The target is adenosylmethionine decarboxylase from Pseudomonadota.

Target sequence: MNGLHILAEFHDCAGERRLLLDAGALAALCRRACTEAGLEVVAAAFHQFPGAGATGALVLAESHLAIHTWPELDAASFDLYVCNHSRDNRAAAEAAYDSLRAALKPGRIVRREVMRGEIGQGARVAGDPLEHRVTTIE

Starting minibinder sequence: GEREERRMIAVALAMSVIQQFELYDPNAEFTEEYENRVVDEYLRRYGPLGGTEEEVREAAREAMAKVRAFRQ

Here is the predicted structure of the unmutated complex.
């Protein structure tokens, strides 16, 4: 099974503050990001921490998105995993990621990626596969 | 129903924890200690989302089984 796993930390988020504070607004954003990217949402649950942000997950057909916000830090972190079982969903994952980035407007990003499963035939990522890779956008 | 959706959510959240752990230790053995680490991090990060600690632990076991299947 092949898949793409994106872990992202968004720091210094300058987007609408409701997106970090309000579980309903966050859920709507995440649902829109996934559906517009072509990822079918099967189930969702979000929890409101009073005055302290929100956490939640979307179960997608063969994938998931999990997200947590810390409005007191102007930060969010999320885990977006897409499976390429029936087709290549890497473009969908990037589109969903881009939608979250556009809405939250982070000033700094820590992003890690892992390619999983059977995709690494032959070139199993020269050297250590991504265990220490970090991409920072200033 | 609501109970099944809660289980699906808990499994997805536990998968997220395991996949995050795999970034730092991709070959970790799935021991009872590892399961405890998954449950502890889940509860720290997501709190009540997904149910009781027992329900979270059950979801962690299911998530670990799924990850083990991917490794094979």
């Amino acid at each position: 099974m092949n898949g793409l796993h994106i872990l992202a930390e968004f720091h210094d988020c300058a987007g609408e503050r409701r997106l970090l504070l309000d579980a309903g607004a966050l859920a709507a954003l995440c649902r829109r990001a996934c559906t517009e990217a072509g990822l079918e949402v099967v189930a969702a649950a979000f929890h409101q921490f009073p005055g302290a942000g929100a956490t939640g997950a979307l179960v997608l057909a063969e994938s998931h998105l999990a997200i947590h916000t810390w409005p007191e830090l102007d930060a969010a972190s999320f885990d977006l995993y897409v499976c390429n079982h029936s087709r290549d969903n890497r473009a969908a994952a990037e589109a969903a990621y881009d939608s979250l980035r556009a809405a939250l407007k982070p000033g700094r990003i820590v992003r890690r990626e892992v390619m999983r499963g059977e995709i690494g035939q032959g070139a199993r990522v020269a050297g250590d596969p991504l265990e220490h890779r970090v991409t920072t956008i200033e | 129903g609501e109970r099944e959706e809660r289980r699906m959510i808990a499994v997805a959240l536990a998968m997220s924890v395991i996949q995050q752990f795999e970034l730092y230790d991709p070959n970790a053995e799935f021991t009872e200690e590892y399961e405890n680490r998954v449950v502890d991090e889940y509860l720290r990060r997501y709190g009540p989302l997904g149910g009781t600690e027992e329900e979270v632990r059950e979801a962690a076991r299911e998530a670990m089984a799924k990850v083990r299947a991917f490794r094979q």

All structures and binding effects described here are computed predictions, not measurements.

The first mutant has alanine in place of the binder's Gln19, a helix 1 residue that touches target His5, Tyr81 and Arg116, hydrogen-bonds to His64 and makes a backbone hydrogen bond with Arg116. Given this substitution, the binder will likely bind the target far better. Ala19 rests against target His5 and Leu7, the pose shifts, and binder Ser16 now hydrogen-bonds to target His64. The small side chain may let the helix settle more comfortably against the target's strands. This mutant becomes the running best.

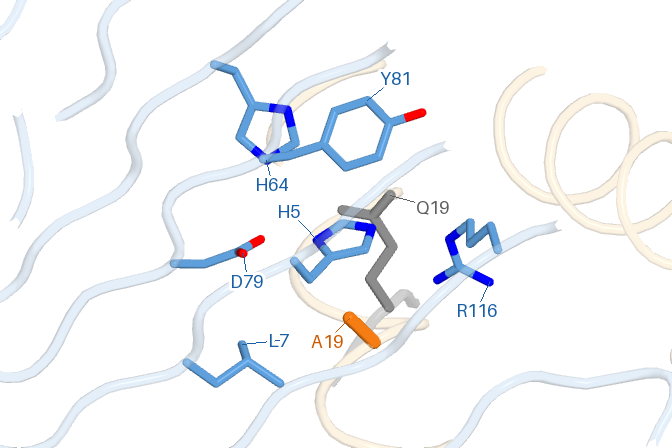
Alanine (orange) in place of binder Gln19 (gray), with target residues including His5, Leu7 and His64 in blue. In every panel, a dashed line is a polar contact in that particular model; the discussion ignores those that don't recur across predictions.

The next mutant has alanine in place of binder Met8, which contacts target Val42 and Val59, and arginine in place of binder Met15, which grazes target His5, His64, Tyr81 and Arg116. Its predicted classification is strongly affinity-reducing. No reliable binding arrangement emerges. Losing the hydrophobic contacts of Met8 is a plausible cause, but the pair cannot separate the two effects.

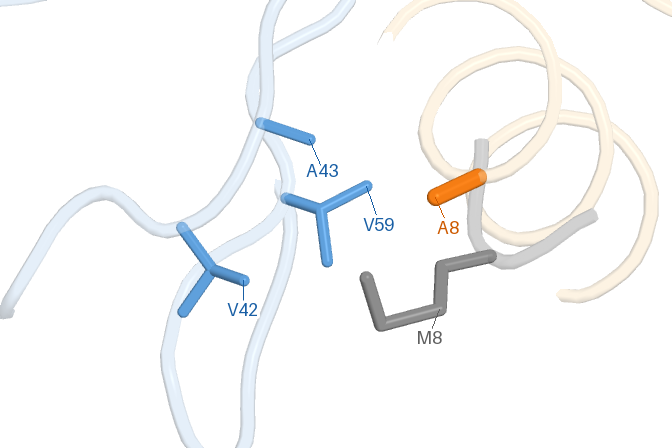
Alanine in place of binder Met8, overlaid on the earlier pose beside target Val42, Ala43 and Val59.

Arginine in place of binder Gln20 comes together with phenylalanine in place of binder Leu49. Gln20 brushes target Leu7, while Leu49, on helix 2, nestles among target Ala45, Phe46, His47, Thr55 and Gly56. The pair is likely a large setback. The binder cannot be placed with confidence. The ring may be too bulky for the leucine's site, though either substitution could be responsible.

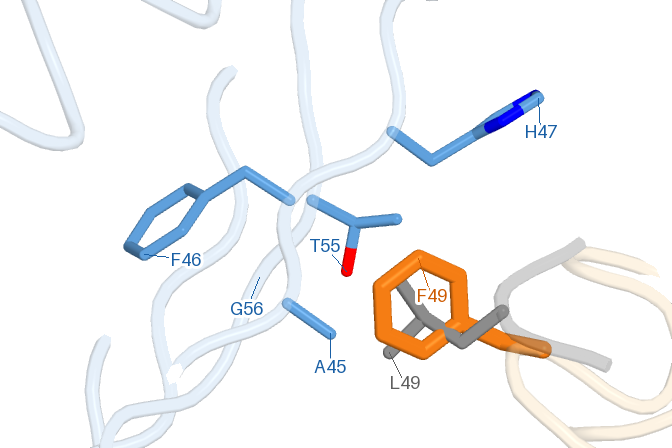
Phenylalanine in place of binder Leu49, with target Ala45, Phe46, His47, Thr55 and Gly56.

Arginine in place of binder Gln20, beside target Leu7, is now evaluated alone. This binder is predicted to bind far more weakly than the running best. Arg20 leans on target Trp70 in a shifted pose, and binder Ser16 loses its hydrogen bond to target His64. In this background, the longer side chain seems to favor a poorer seating.

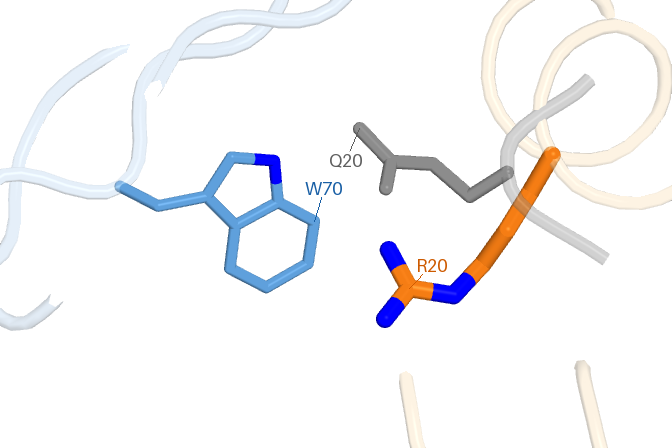
Arginine in place of binder Gln20 near target Trp70, with the old binder overlaid on the new pose.

Binder Glu5 lies against target Ala43. If the binder is given arginine in place of Glu5, it will likely bind far worse. Arg5 finds no lasting partner, the pose shifts, and binder Arg45 and Tyr46 both leave target His68. The charge reversal may disturb docking, though the local contacts do not show how.

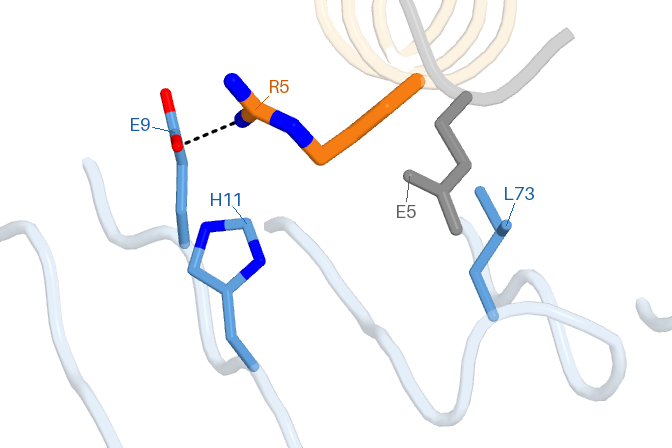
Arginine in place of binder Glu5, with target Glu9, His11 and Leu73 and the old binder overlaid on the new pose.

Another mutant has glutamate in place of binder Tyr46, which touches target Ala66 and His68 from helix 2. The prediction classes it as strongly affinity-reducing. No dependable complex is found, perhaps because a short, charged side chain cannot cover the surface that the ring does.

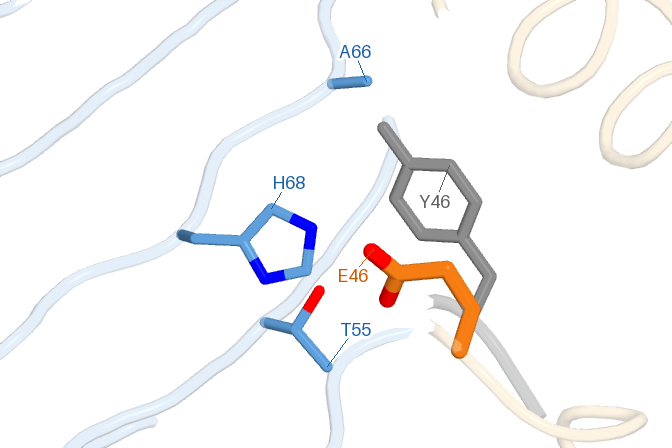
Glutamate in place of binder Tyr46, overlaid on the earlier pose beside target Thr55, Ala66 and His68.

Binder Met15 only skims target His5, His64, Tyr81 and Arg116. Tyrosine in place of Met15 is likely a major setback. The binder's placement becomes uncertain, suggesting that a rigid ring fits poorly where a flexible chain can bend aside.

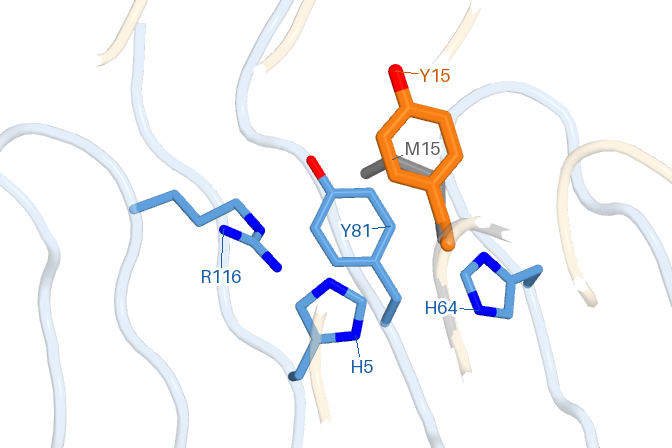
Tyrosine in place of binder Met15, overlaid on the earlier pose beside target His5, His64, Tyr81 and Arg116.

Next evaluated is isoleucine in place of binder Glu22, which forms a salt bridge with target Arg116. This binder is expected to bind far more weakly than the running best. Ile22 touches target Ile137 instead, and the bond between binder Ser16 and target His64 disappears. The hydrophobic contact apparently cannot repay the lost charge pair.

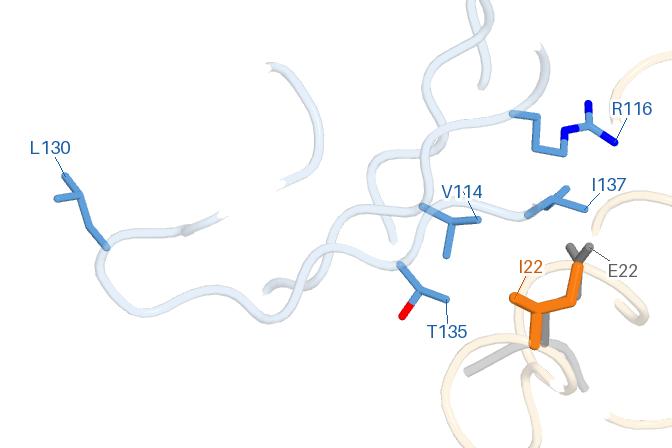
Isoleucine in place of binder Glu22, with target Val114, Arg116 and Ile137.

Binder Met15 borders target Tyr81, and binder Leu49 occupies the patch around target Ala45 and His47. Given arginine in place of Met15 and phenylalanine in place of Leu49, the binder will likely bind far worse. No convincing pose appears. Both mutants with Phe49 fare badly, which casts suspicion on the ring without isolating it.

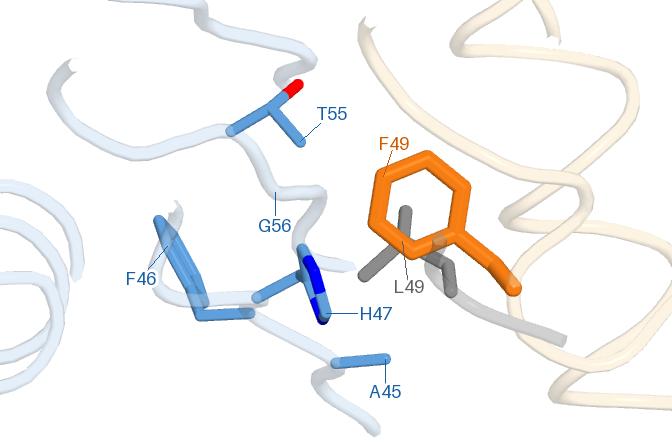
Phenylalanine in place of binder Leu49, among target Ala45, Phe46, His47, Thr55 and Gly56.

The next mutant combines arginine in place of binder Gln20, beside target Leu7, with glutamate in place of binder Phe70, a helix 3 residue touching target Met1, Asn2, Arg116 and Gly117. Its predicted classification is affinity-enhancing. Glu70 forms a salt bridge with target Arg116, a hydrogen bond to Tyr81 and a backbone-to-backbone hydrogen bond with Gly117. Binder Arg20 lies along target Leu7 and hydrogen-bonds to Ser77. Since Arg20 alone is harmful, Glu70 makes the difference, perhaps by anchoring a pose that suits the arginine. Whether Glu70 needs Arg20 is untested. Both join Ala19 in the running best.

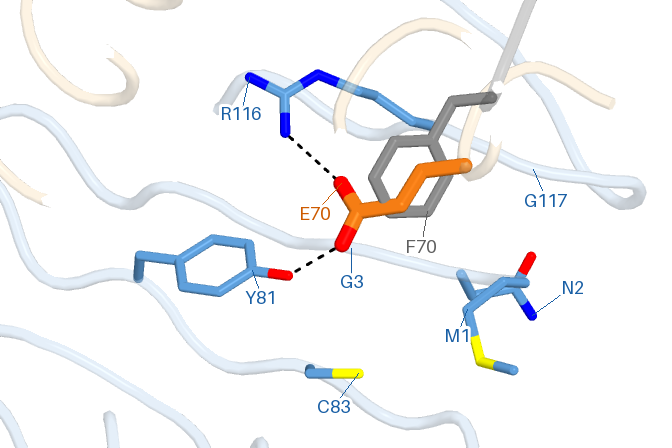
Glutamate in place of binder Phe70, with target Asn2, Tyr81, Arg116 and Gly117.

Binder Met15 now rests on target Tyr81. Arginine in place of Met15 is likely a wash. Arg15 keeps that contact and adds a hydrogen bond to the tyrosine, but brings its positive charge near target Arg116. The effects may cancel, and Met15 stays.

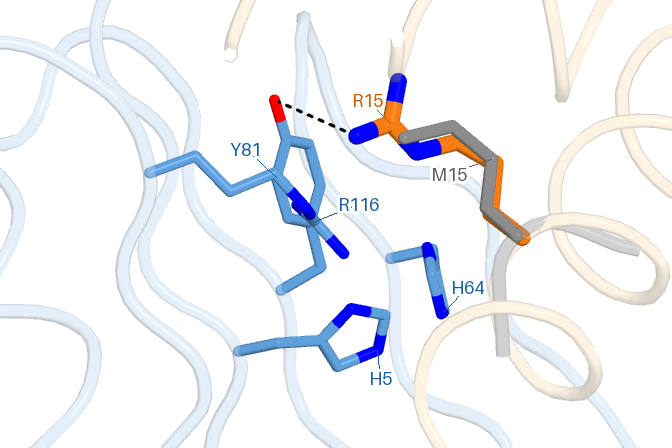
Arginine in place of binder Met15, with target His5, His64, Tyr81 and Arg116.

Arginine in place of binder Met15, at target Tyr81, is then evaluated with valine in place of binder Pro48, which touches target His47 and Phe49 and makes a backbone hydrogen bond with His47. This binder is predicted to bind about as strongly as the running best. Arg15 behaves as before, and Val48 loses the hydrogen bond but touches both rings, which may be enough. Neither substitution is kept.

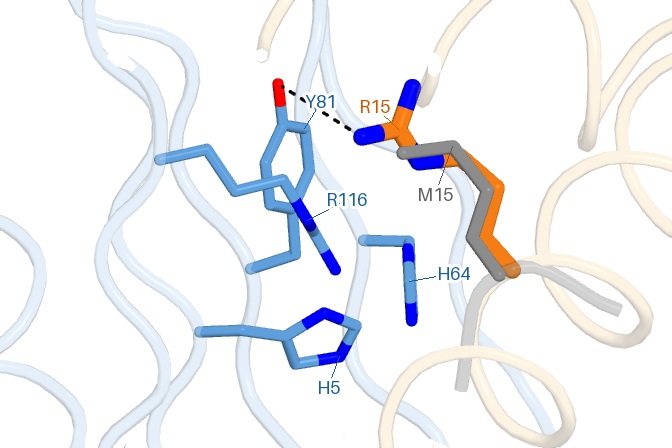
Arginine in place of binder Met15 in the double mutant, with target His5, His64, Tyr81 and Arg116.

Binder Leu23 contacts target Leu7, Arg112 and Val114. If the binder is given valine in place of Leu23, it will likely bind much the same. Val23 still reaches target Leu7 and Arg112, so the Val114 contact appears dispensable. Leu23 is retained.

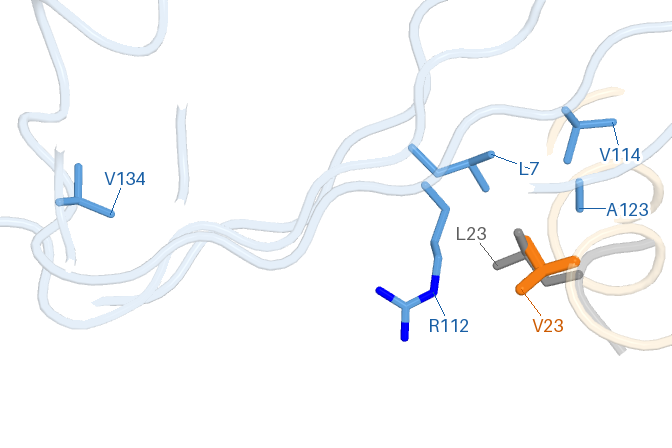
Valine in place of binder Leu23, with target Leu7, Arg112 and Val114.

A loop mutant has glycine in place of binder Asn27, which hardly reaches target Gln121. It is classed as affinity-neutral in the prediction. Gly27 makes no persistent contact, and there is probably little to lose at this peripheral site. The running best is unchanged.

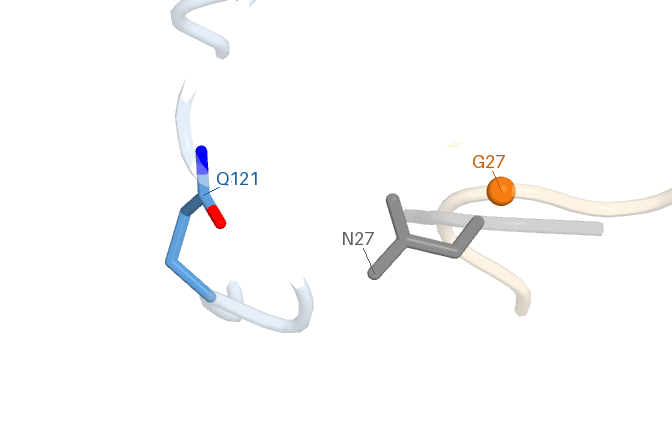
Glycine in place of binder Asn27, with target Gln121.

Binder Arg45 touches target His68, hydrogen-bonds to Ser77 and forms a salt bridge with Glu138, while binder Val67 lies against target Arg116. Tyrosine in place of Arg45 with glutamate in place of Val67 is likely a large setback. Tyr45 only grazes target Thr55 and His68. Binder Glu67 gains a salt bridge with target Arg116, but binder Glu70 loses its packing against target Tyr81 and its backbone bond with Gly117. Removing Arg45 or unsettling Glu70 could each be responsible. The Glu138 bridge alone is an unlikely explanation, since the neutral mutants lose it too.

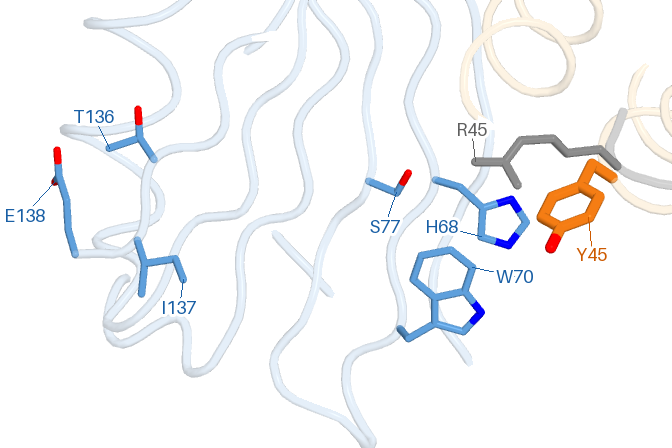
Tyrosine in place of binder Arg45, with target His68, Ser77 and Glu138.

Proline is evaluated in place of binder Leu49, which covers target Ala45, Phe46, His47, Thr55 and Gly56. This binder is predicted to bind far more weakly than the running best. No trustworthy pose results. Proline probably fills the site poorly and, lacking a backbone amide hydrogen, may distort helix 2.

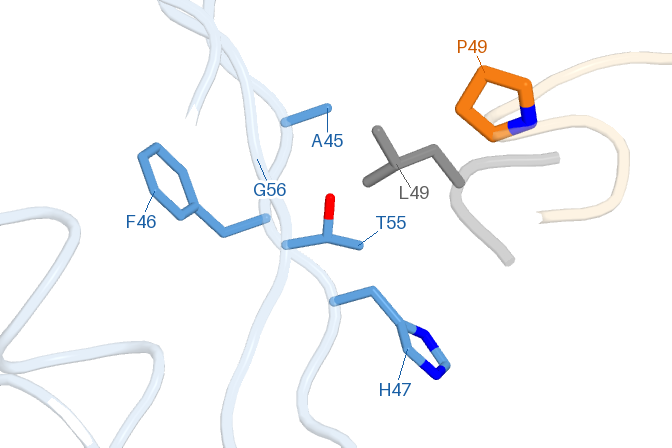
Proline in place of binder Leu49, overlaid on the earlier pose beside target Ala45, His47 and Thr55.

The best design overall carries alanine in place of Gln19, arginine in place of Gln20 and glutamate in place of Phe70. It is predicted to bind far better than the start, through a confidently modelled interface.

Final sequence: GEREERRMIAVALAMSVIARFELYDPNAEFTEEYENRVVDEYLRRYGPLGGTEEEVREAAREAMAKVRAERQ

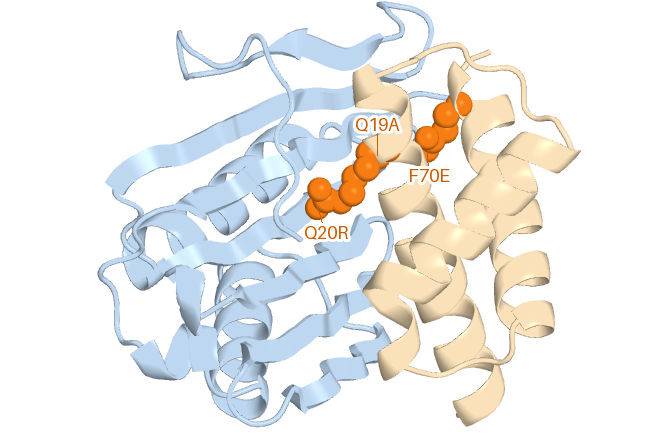
The final complex, with the target pale blue, the binder pale orange and the side chains that differ from the start as orange spheres.

The predictions favor a binder that lays nonpolar side chains across the target's strands. Binder Met8, Ile9 and Leu13 cover the region of target Val42 to Ala45, Ala57 and Val59, and binder Leu49 sits beside target His47. A small residue at binder position 19 suits the space by target His5, while binder Ser16 hydrogen-bonds to target Asp79. Around target Arg116, glutamates are favored at binder positions 22 and 70, and binder Arg20 fares well only alongside Glu70. The binder tolerates arginine at 15, valine at 23, glycine at 27 and, together with Arg15, valine at 48.

The predictions disfavor arginine at binder position 5, tyrosine at 15, isoleucine at 22, glutamate at 46 and proline at 49. Alanine at 8, tyrosine at 45, phenylalanine at 49 and glutamate at 67 also warrant caution, although each is seen only in a double mutant.